# Mutating a minibinder against a Candidatus Desantisbacteria thioesterase

The surface covered by the binder comprised an exposed β-strand of the target, a neighbouring helix and an adjoining loop. The target was a thioesterase from Candidatus Desantisbacteria, possibly one domain of the full protein. All structures and binding outcomes here came from computation, not experiment.

Target sequence: MNMAEKFEIEIRVPYAHTDLMATVYYSHYFEYFERARVELLRHIGFSHKKLEQGGTCLVVTEAFCKYLRPARYDDVLILRPWIADVGSASVLIEYEILNKETGAIVTKGSTKLAFVDGKGKVCRAPQDMAERLKQEIQS

Starting binder, 72 residues: GKIVKILEVVKTNGKDPEIETRLKKKEFILKVNDKKFKFPMKSFSMSDIALWTYDNHLYVIVGGTEYKIKLQ

Modelled complex:
Amino acid sequence: MNMAEKFEIEIRVPYAHTDLMATVYYSHYFEYFERARVELLRHIGFSHKKLEQGGTCLVVTEAFCKYLRPARYDDVLILRPWIADVGSASVLIEYEILNKETGAIVTKGSTKLAFVDGKGKVCRAPQDMAERLKQEIQS
Amino acid sequence: GKIVKILEVVKTNGKDPEIETRLKKKEFILKVNDKKFKFPMKSFSMSDIALWTYDNHLYVIVGGTEYKIKLQ
């Protein structure tokens, strides 16, 4: 059997993320994207910590979120990040967030990140990382 | 910074609004149905943004300034 696996993580929405109507503040979805991105990159061997130890950082230069359905206190959300594109000095990551119980899509979005050096100047992606990210797109 | 409230009206015709956000080039761009709102940012930071709905309004905080958009 040849089934494609999707990388995903789960979170349970805490009360602290919700307004008085128990609905998640929209701005927390960018934080959810960040959590998913961090774990995806760790999973494929390029944690932010490892990159920074090698002298390279990733900086978000563009973020997008489309809000399709609200999430509420105590919902379990499935966060699915994936590598959508790799440039010489950038990576585009896309996201879906689903309600685990209903299977409905809560949000879709993307972040574009630039590679920067220790001086904060845009630089090329490390070659090994660029190759690995491109393999992630193909799988 | 100072909080400045601007009341805008977006027609929803009794349906949930379609909401999109984008951060690019030190701007926060909010799209609600067919209307776009642009808020300048002093620096690119997702943590400087809060966005929520309450009582048929969409509230926006960008860079310490609060705005309201009425959903009708």
């Amino acid at each position: 059997m040849n089934m494609a696996e999707k990388f995903e993580i789960e979170i349970r929405v805490p009360y602290a993320h919700t307004d008085l109507m128990a609905t998640v503040y929209y701005s927390h979805y960018f934080e959810y994207f960040e959590r998913a991105r961090v774990e995806l990159l760790r999973h494929i061997g390029f944690s932010h910590k490892k990159l920074e130890q090698g002298g390279t950082c990733l900086v978000v230069t563009e973020a997008f979120c489309k809000y399709l359905r609200p999430a509420r206190y105590d919902d379990v959300l499935i966060l699915r990040p994936w590598i959508a594109d790799v440039g010489s000095a950038s990576v585009l990551i896309e996201y879906e967030i689903l309600n685990k119980e209903t299977g409905a899509i809560v949000t879709k979005g993307s972040t574009k990140l630039a590679f920067v050096d220790g001086k904060g100047k845009v630089c090329r992606a490390p070659q090994d990382m660029a190759e690995r990210l491109k393999q992630e797109i193909q799988s | 910074g100072k909080i400045v409230k601007i009341l805008e009206v977006v027609k929803t015709n009794g349906k949930d609004p379609e909401i999109e956000t984008r951060l690019k080039k030190k701007e926060f761009i909010l799209k609600v149905n067919d209307k776009k709102f642009k808020f300048p940012m002093k620096s690119f930071s997702m943590s400087d943004i809060a966005l929520w709905t309450y009582d048929n309004h969409l509230y926006v905080i960008v860079g310490g300034t609060e705005y309201k958009i009425k959903l009708q």

In the starting model, binder residues Ile19 to Lys24 ran along the target's Glu62 to Tyr67, pairing through backbone hydrogen bonds. The binder's Phe44 and Met46 lay near target Val60, and its Leu51, Trp52, Thr53 and Leu58 gathered around target Tyr25 and Tyr26. A script chose the mutations and applied them to the current lead, initially this design.

## R22M+F44M

The R22M+F44M change seemed to do little to predicted binding, so the lead stayed. In the binder's pairing strand, Met22 only grazed target Phe64, where arginine had packed. Loop residue Phe44 had covered target Val60, Thr61 and Glu62, but methionine kept only Thr61. Packing on target Phe30 and Tyr26 also thinned. A new salt bridge from binder Lys24 to target Glu62 may have compensated.

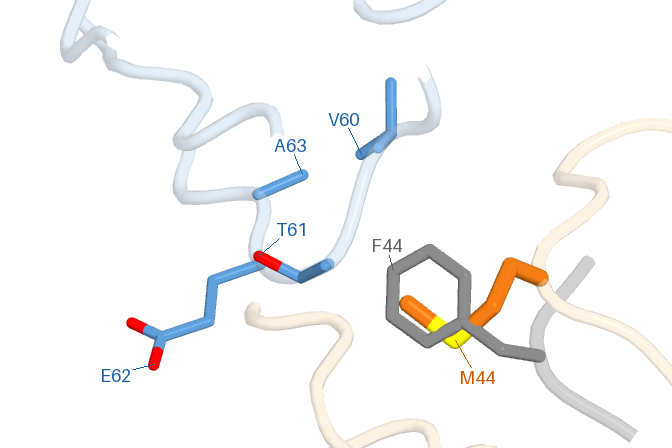
F44M beside target Val60, Thr61, Glu62 and Ala63, with the old side chain gray, the new one orange and target residues blue. The close-ups each come from a single predicted structure, whose polar contacts are dashed; some don't hold up in repeat predictions, and the text doesn't count them.

## R22G+F44V

Taken as a pair, R22G+F44V appeared to disfavor predicted binding and was dropped. Gly22 had no side chain to lay on target Phe64, and Val44 merely brushed target Val60. Packing on target Phe30 and Tyr26 thinned again, this time without a new salt bridge. Lost coverage or glycine's poor fit to a strand could have been responsible.

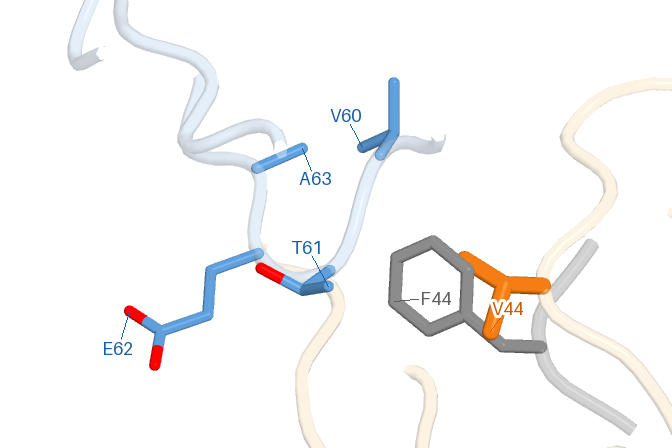
F44V beside target Val60, Thr61, Glu62 and Ala63.

## E20V+L51E+W52V+L58F

Carrying E20V+L51E+W52V+L58F, the binder was predicted to attach far less firmly, and the lead was retained. No reliable pose emerged. Previously, binder Glu20 had rested on target Phe64 and Lys66, Trp52 on target Tyr25, and Leu51 and Leu58 on target Tyr26. Putting a charge against one tyrosine while removing the large ring from the other was plausibly costly.

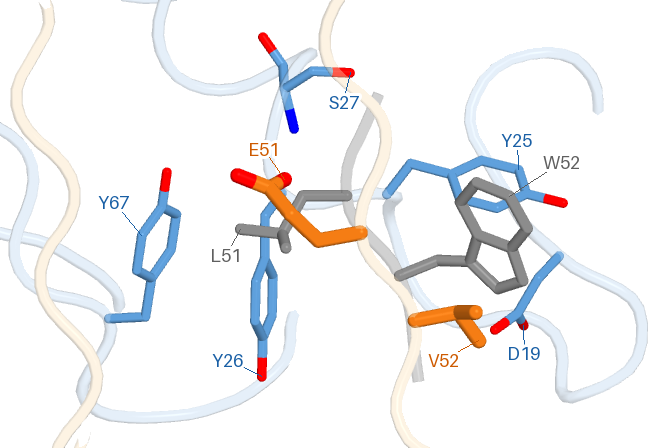
L51E and W52V with target Asp19, Tyr25, Tyr26, Ser27 and Tyr67.

## V9T+L51M

V9T+L51M gave a variant modelled to associate about as readily as the current lead, which remained. Binder loop position 9 had no steady target contact either way. Met51, hydrophobic like leucine, still packed on target Tyr26, although its backbone hydrogen bond disappeared and binder Thr53 and Leu58 lost their packing on that ring.

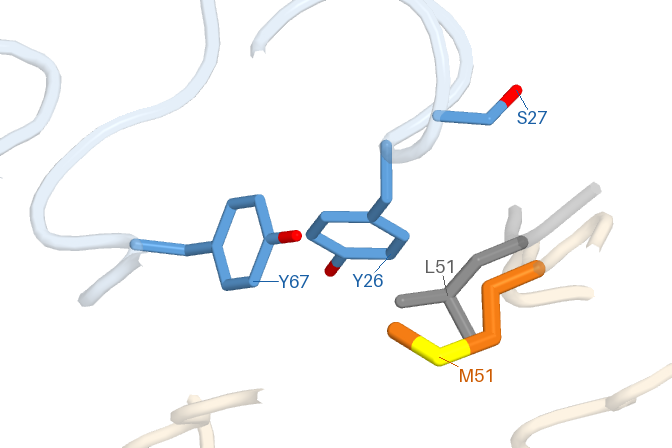
L51M beside target Tyr26, Ser27 and Tyr67.

## I19R+K25E+M46F+Y54F

Predicted binding went down steeply with I19R+K25E+M46F+Y54F, which was discarded. The complex could not be modelled with confidence. In the lead, binder Ile19 had packed on target Tyr26 and Tyr67, and Met46 on target Phe30 and Val60, while binder Lys25 and Tyr54 were peripheral. Charge at 19 and bulk at 46 were the likelier causes.

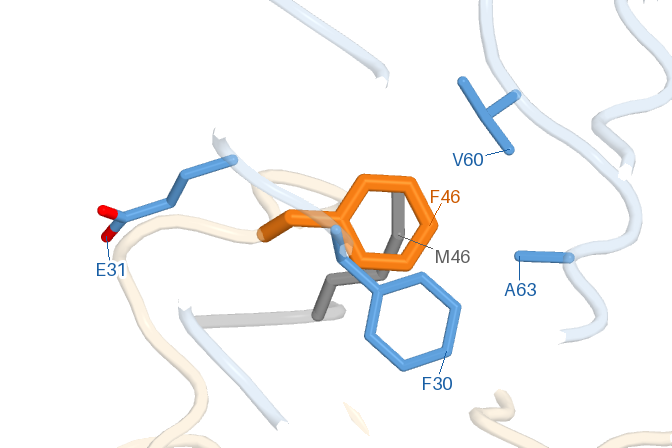
M46F with target Phe30, Glu31, Val60 and Ala63.

## T21Y+I49S

Compared with the current lead, T21Y+I49S produced looser computed binding and was not kept. Binder Tyr21 preserved threonine's backbone pairing with target Cys65 and its packing and hydrogen bond with target Tyr67, and also reached target Phe30. Loop position 49 skimmed target Ser27 before and after. These contacts did not explain the decline.

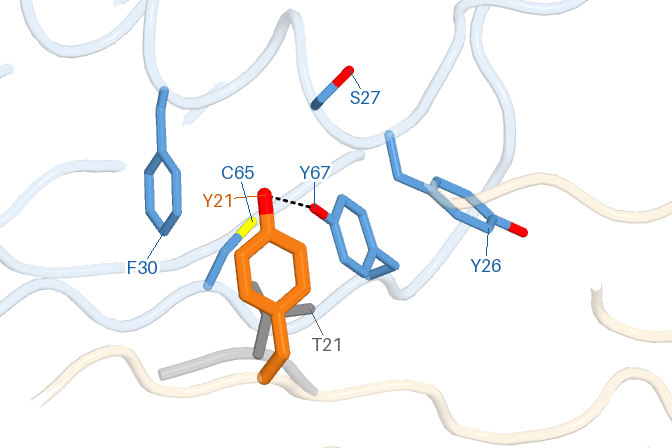
T21Y among target Tyr26, Ser27, Phe30, Cys65 and Tyr67.

## L23E+K24M

The L23E+K24M change seemed to hurt predicted binding badly and was rejected. Binder Glu23 held the backbone bond to target Ala63 but lost leucine's packing on target Phe30. Met24 still lay on target Glu62, without lysine's complementary charge. Packing on target Val60 and Tyr26 receded, though binder Glu20 gained a salt bridge to target Lys66. A carboxylate facing the hydrophobic Phe30 patch was probably expensive to desolvate.

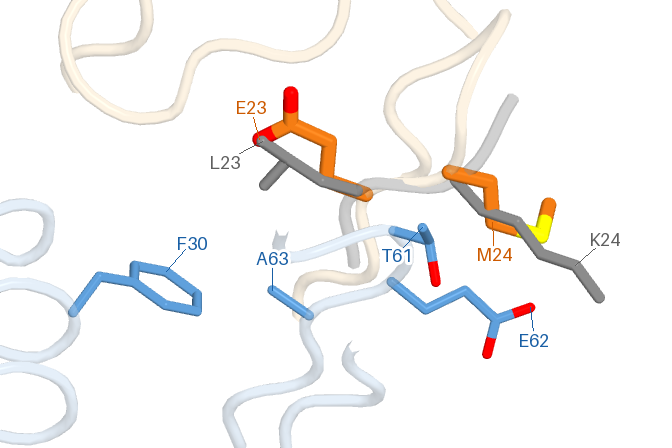
L23E and K24M opposite target Phe30, Thr61, Glu62 and Ala63.

## I19W+R22E+M46F+L58I

Together, I19W+R22E+M46F+L58I appeared to disfavor modelled binding strongly, leaving the lead in place. Binder Trp19 kept its hold on target Tyr67, but Trp19, Ile58 and Thr53 all lost packing on target Tyr26. Binder Glu22 scarcely reached target Phe64. Phe46 packed on target Phe30 and Ala63 instead of Phe30 and Val60, while binder Leu23 came off Phe30. The larger rings may have fitted poorly.

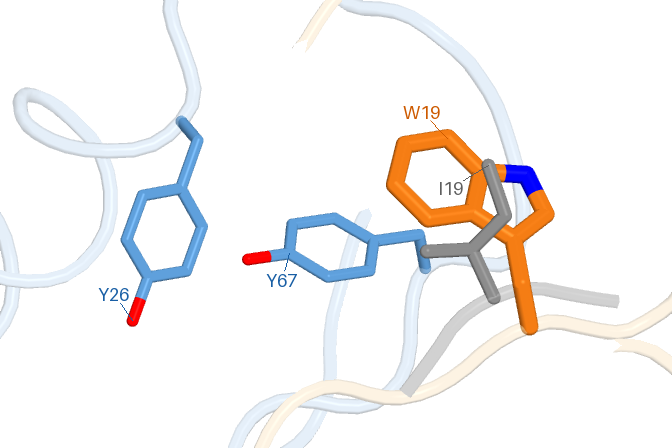
I19W beside target Tyr26 and Tyr67.

## L23V+M46L

With L23V+M46L, the binder was expected to attach more firmly, and this mutant became the current lead. Binder Val23 retained the backbone bond to target Ala63 but no longer packed on target Phe30. Leu46 stayed on Phe30 and exchanged target Val60 for Ala63. Valine's preference for strands and leucine's lower flexibility might have helped, though neither mutation was tested alone.

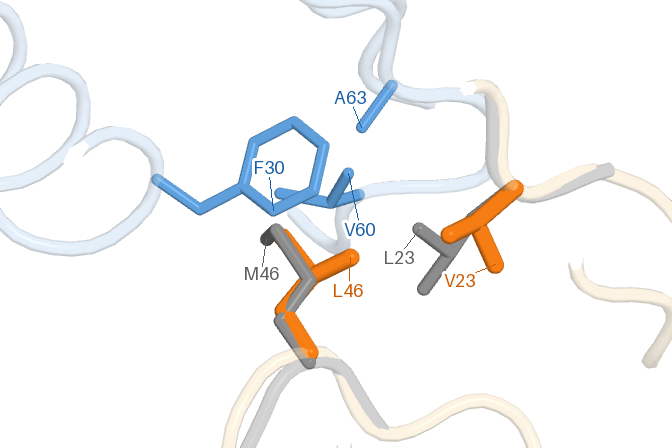
L23V and M46L near target Phe30, Val60 and Ala63.

## F28L+A50L+T53R

The F28L+A50L+T53R variant was predicted to associate more readily and took over as lead. Binder Thr53 had by then only skimmed target Asp19 and Tyr26, whereas the longer Arg53 packed on Tyr26, as arginine often does on aromatic rings. Binder Leu50, like alanine, just brushed target Ser27, and position 28 made no steady contact. Binder Val23 reached target Phe30, and Leu51 gained backbone hydrogen bonding to Ser27, suggesting a closer overall fit.

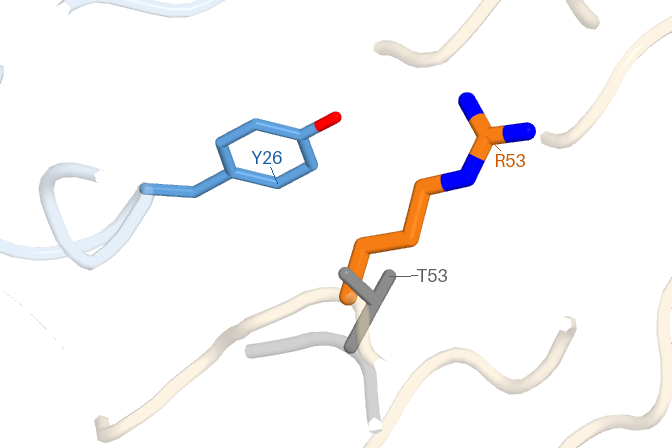
T53R beside target Tyr26.

## E20Q+L50V+L51K

Computed binding went down with E20Q+L50V+L51K, so the lead stood. Binder Gln20 packed on target Phe64 and Lys66 as glutamate had, and Val50 gained packing on target Tyr25. Lys51 still lay on target Tyr26 and Tyr67 and hydrogen-bonded to the latter, but lost the bonds to target Ser27. Binder Val23 left target Phe30. Partly burying lysine's charge, or removing the charge facing Lys66, may have outweighed the gains.

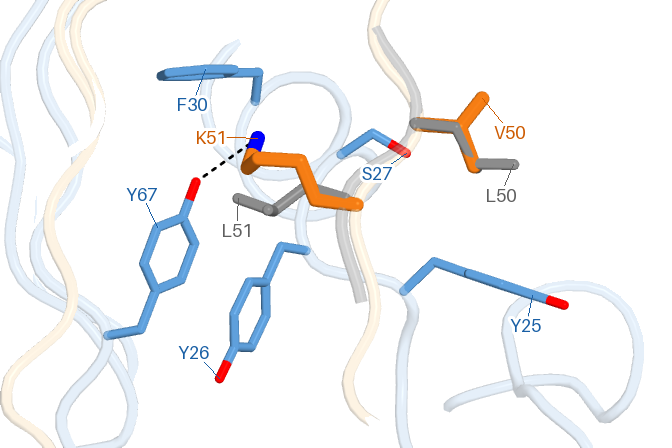
L51K and L50V with target Tyr25, Tyr26, Ser27, Phe30 and Tyr67.

## E18H+L46Q+L58I

Against the current lead, E18H+L46Q+L58I produced looser predicted binding and was set aside. Binder position 18 stayed off the interface. Polar Gln46 kept target Phe30 but lost Ala63, Ile58 again failed to reach target Tyr26 as leucine had, and binder Val23 slipped off Phe30. Poorer hydrophobic cover of both rings was a plausible cause.

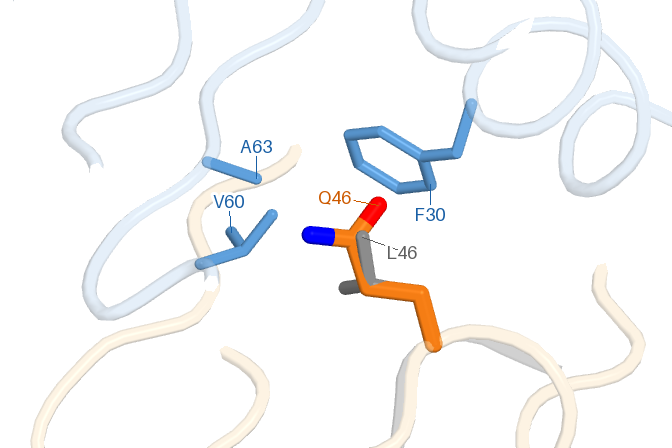
L46Q near target Phe30, Val60 and Ala63.

## F44M+I49E

The F44M+I49E change seemed to hurt modelled binding and was not adopted. Binder Met44 again reached only target Thr61, while Glu49 kept isoleucine's backbone hydrogen bond to target Ser27. Binder Val23 lost target Phe30, and Leu51 lost Ser27. Since F44M had been tolerated in an earlier pairing, the new glutamate or the changed background may have mattered.

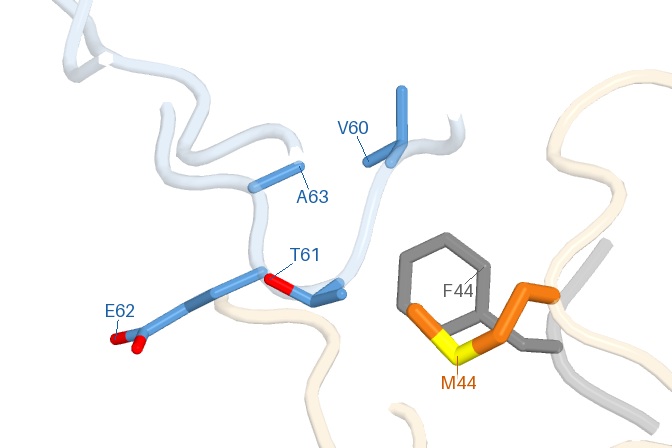
F44M beside target Val60, Thr61, Glu62 and Ala63.

## L46N+L58F

In combination, L46N+L58F appeared to disfavor predicted binding, and the lead held. Binder Asn46 traded packing on target Phe30 and Ala63 for a hydrogen bond to target Glu31. Phe58 still packed on target Tyr26. Binder Ile49 settled on target Ser27, but Leu51 lost its bonds there and Phe44 left target Thr61. The polar contact apparently did not repay the lost hydrophobic packing.

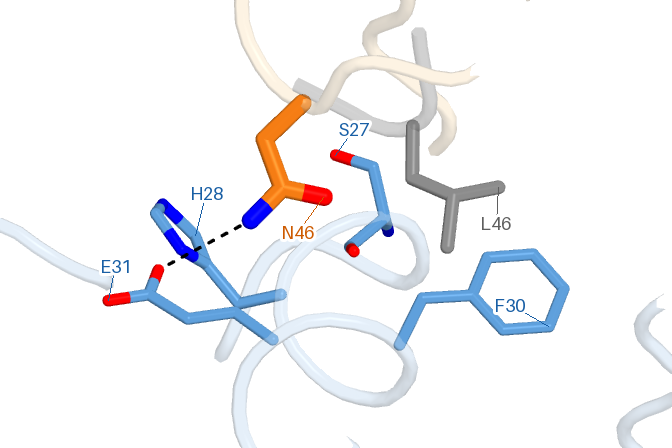
L46N with target Ser27, His28, Phe30 and Glu31, with the old binder laid onto the new pose.

## T21I+V23P+F44S+I49Y

Carrying T21I+V23P+F44S+I49Y, the binder was predicted to attach much less firmly, and the mutant was abandoned. Its placement was too uncertain to assign contacts. Binder Thr21 and Val23 had paired with target Cys65 and Ala63, and proline lacks the amide hydrogen such pairing uses. Ile21 also removed a hydroxyl near target Tyr67, Ser44 removed the ring over target Val60, and Tyr49 added bulk beside target Ser27. Any could have contributed.

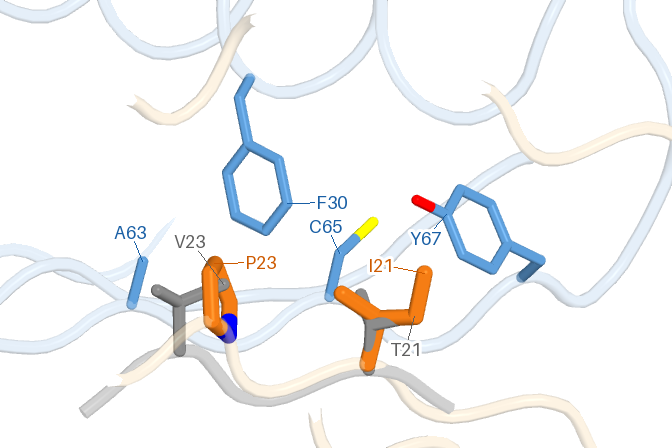
T21I and V23P with target Phe30, Ala63, Cys65 and Tyr67.

## K25G+K26R+L51M+K70P

The K25G+K26R+L51M+K70P variant was computed to associate more readily and became the current lead. Binder Met51 kept leucine's packing on target Tyr26 and Tyr67 and the backbone bond to Tyr26, but lost the bonds to target Ser27. Binder loop position 25 still only grazed target Thr61, and positions 26 and 70 made no steady contact. The contacts left the gain unexplained. L51M had been in a neutral mutant earlier, so the other mutations may have acted through binder conformation.

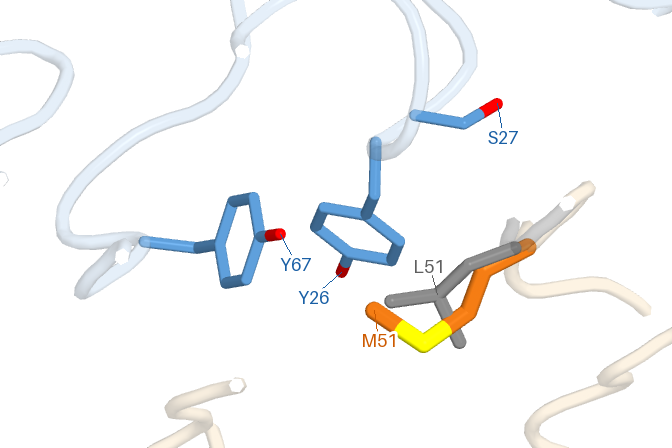
L51M beside target Tyr26, Ser27 and Tyr67.

## Y54E+H57N+K68A

Predicted binding stayed put with Y54E+H57N+K68A, and so did the lead. None of these binder strand positions steadily touched the target before or after, which probably explained the tolerance.

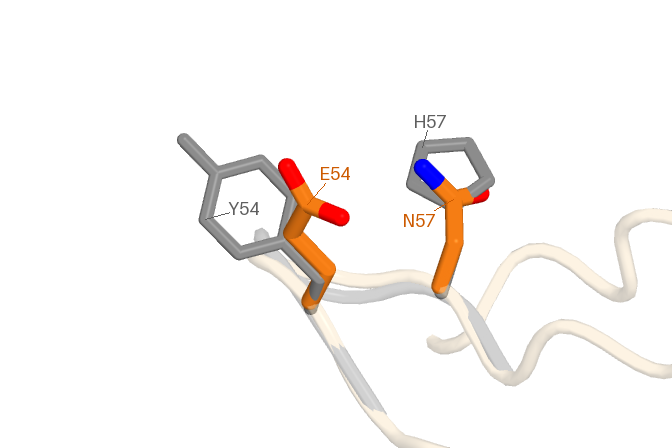
Y54E and H57N, with no target residue close enough to be drawn.

## K31R+S47K+E66H

Relative to the current lead, K31R+S47K+E66H produced roughly equivalent computed binding and was not carried forward. Binder strand positions 31 and 66 and loop position 47 lacked steady target contacts with either set of side chains.

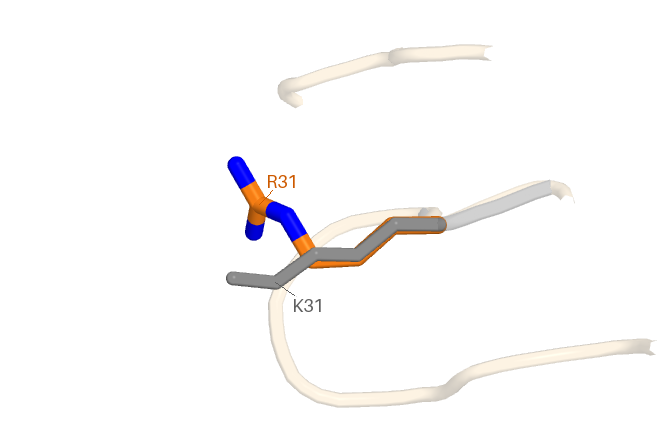
K31R, with no target residue close enough to be drawn.

## The final design

The best design combined L23V+M46L, F28L+A50L+T53R and K25G+K26R+L51M+K70P. Its predicted binding was far better than that of the start, and its interface was modelled with confidence. In this model, binder Arg22 formed a salt bridge with target Glu62, and Leu50 packed on target Tyr25.

Final sequence: GKIVKILEVVKTNGKDPEIETRVKGRELILKVNDKKFKFPMKSFSLSDILMWRYDNHLYVIVGGTEYKIPLQ

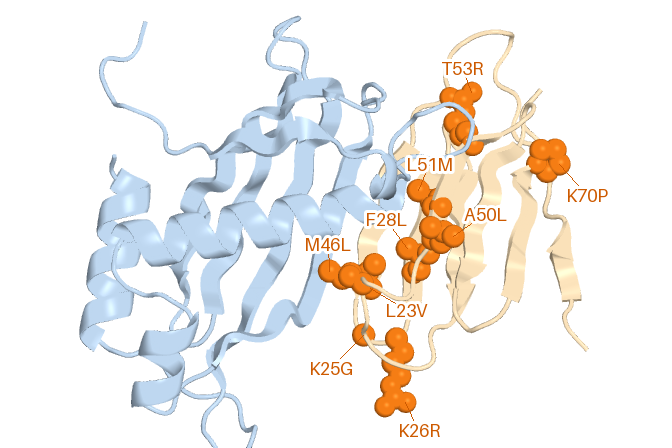
The final complex, with the target pale blue, the binder pale orange and side chains that differ from the start as orange spheres.

## What this target wants from a binder

The predictions favored an intact binder strand paired with target Ala63, Cys65 and Tyr67. Along it, they favored isoleucine at 19 against target Tyr26 and Tyr67, threonine at 21, and compact, hydrophobic valine at 23 toward target Phe30. On the strand's other face, binder Glu20, Arg22 and Lys24 offered long, charged side chains to target Lys66, Phe64 and Glu62.

Beside this strand, the models favored covering the target's hydrophobic surface. Binder Phe44 lay over target Val60 to Glu62, and Leu46 on target Phe30 and Ala63. Binder Leu50 and Trp52 covered target Tyr25, while leucine or methionine at 51, Arg53 and Leu58 surrounded target Tyr26.

The predictions argued against charge at binder positions 19, 23 and 51, proline in the pairing strand, small residues at 44, polar or aromatic residues at 46, and replacing Leu58. These mutations were always made alongside others, so their individual effects remained inferences.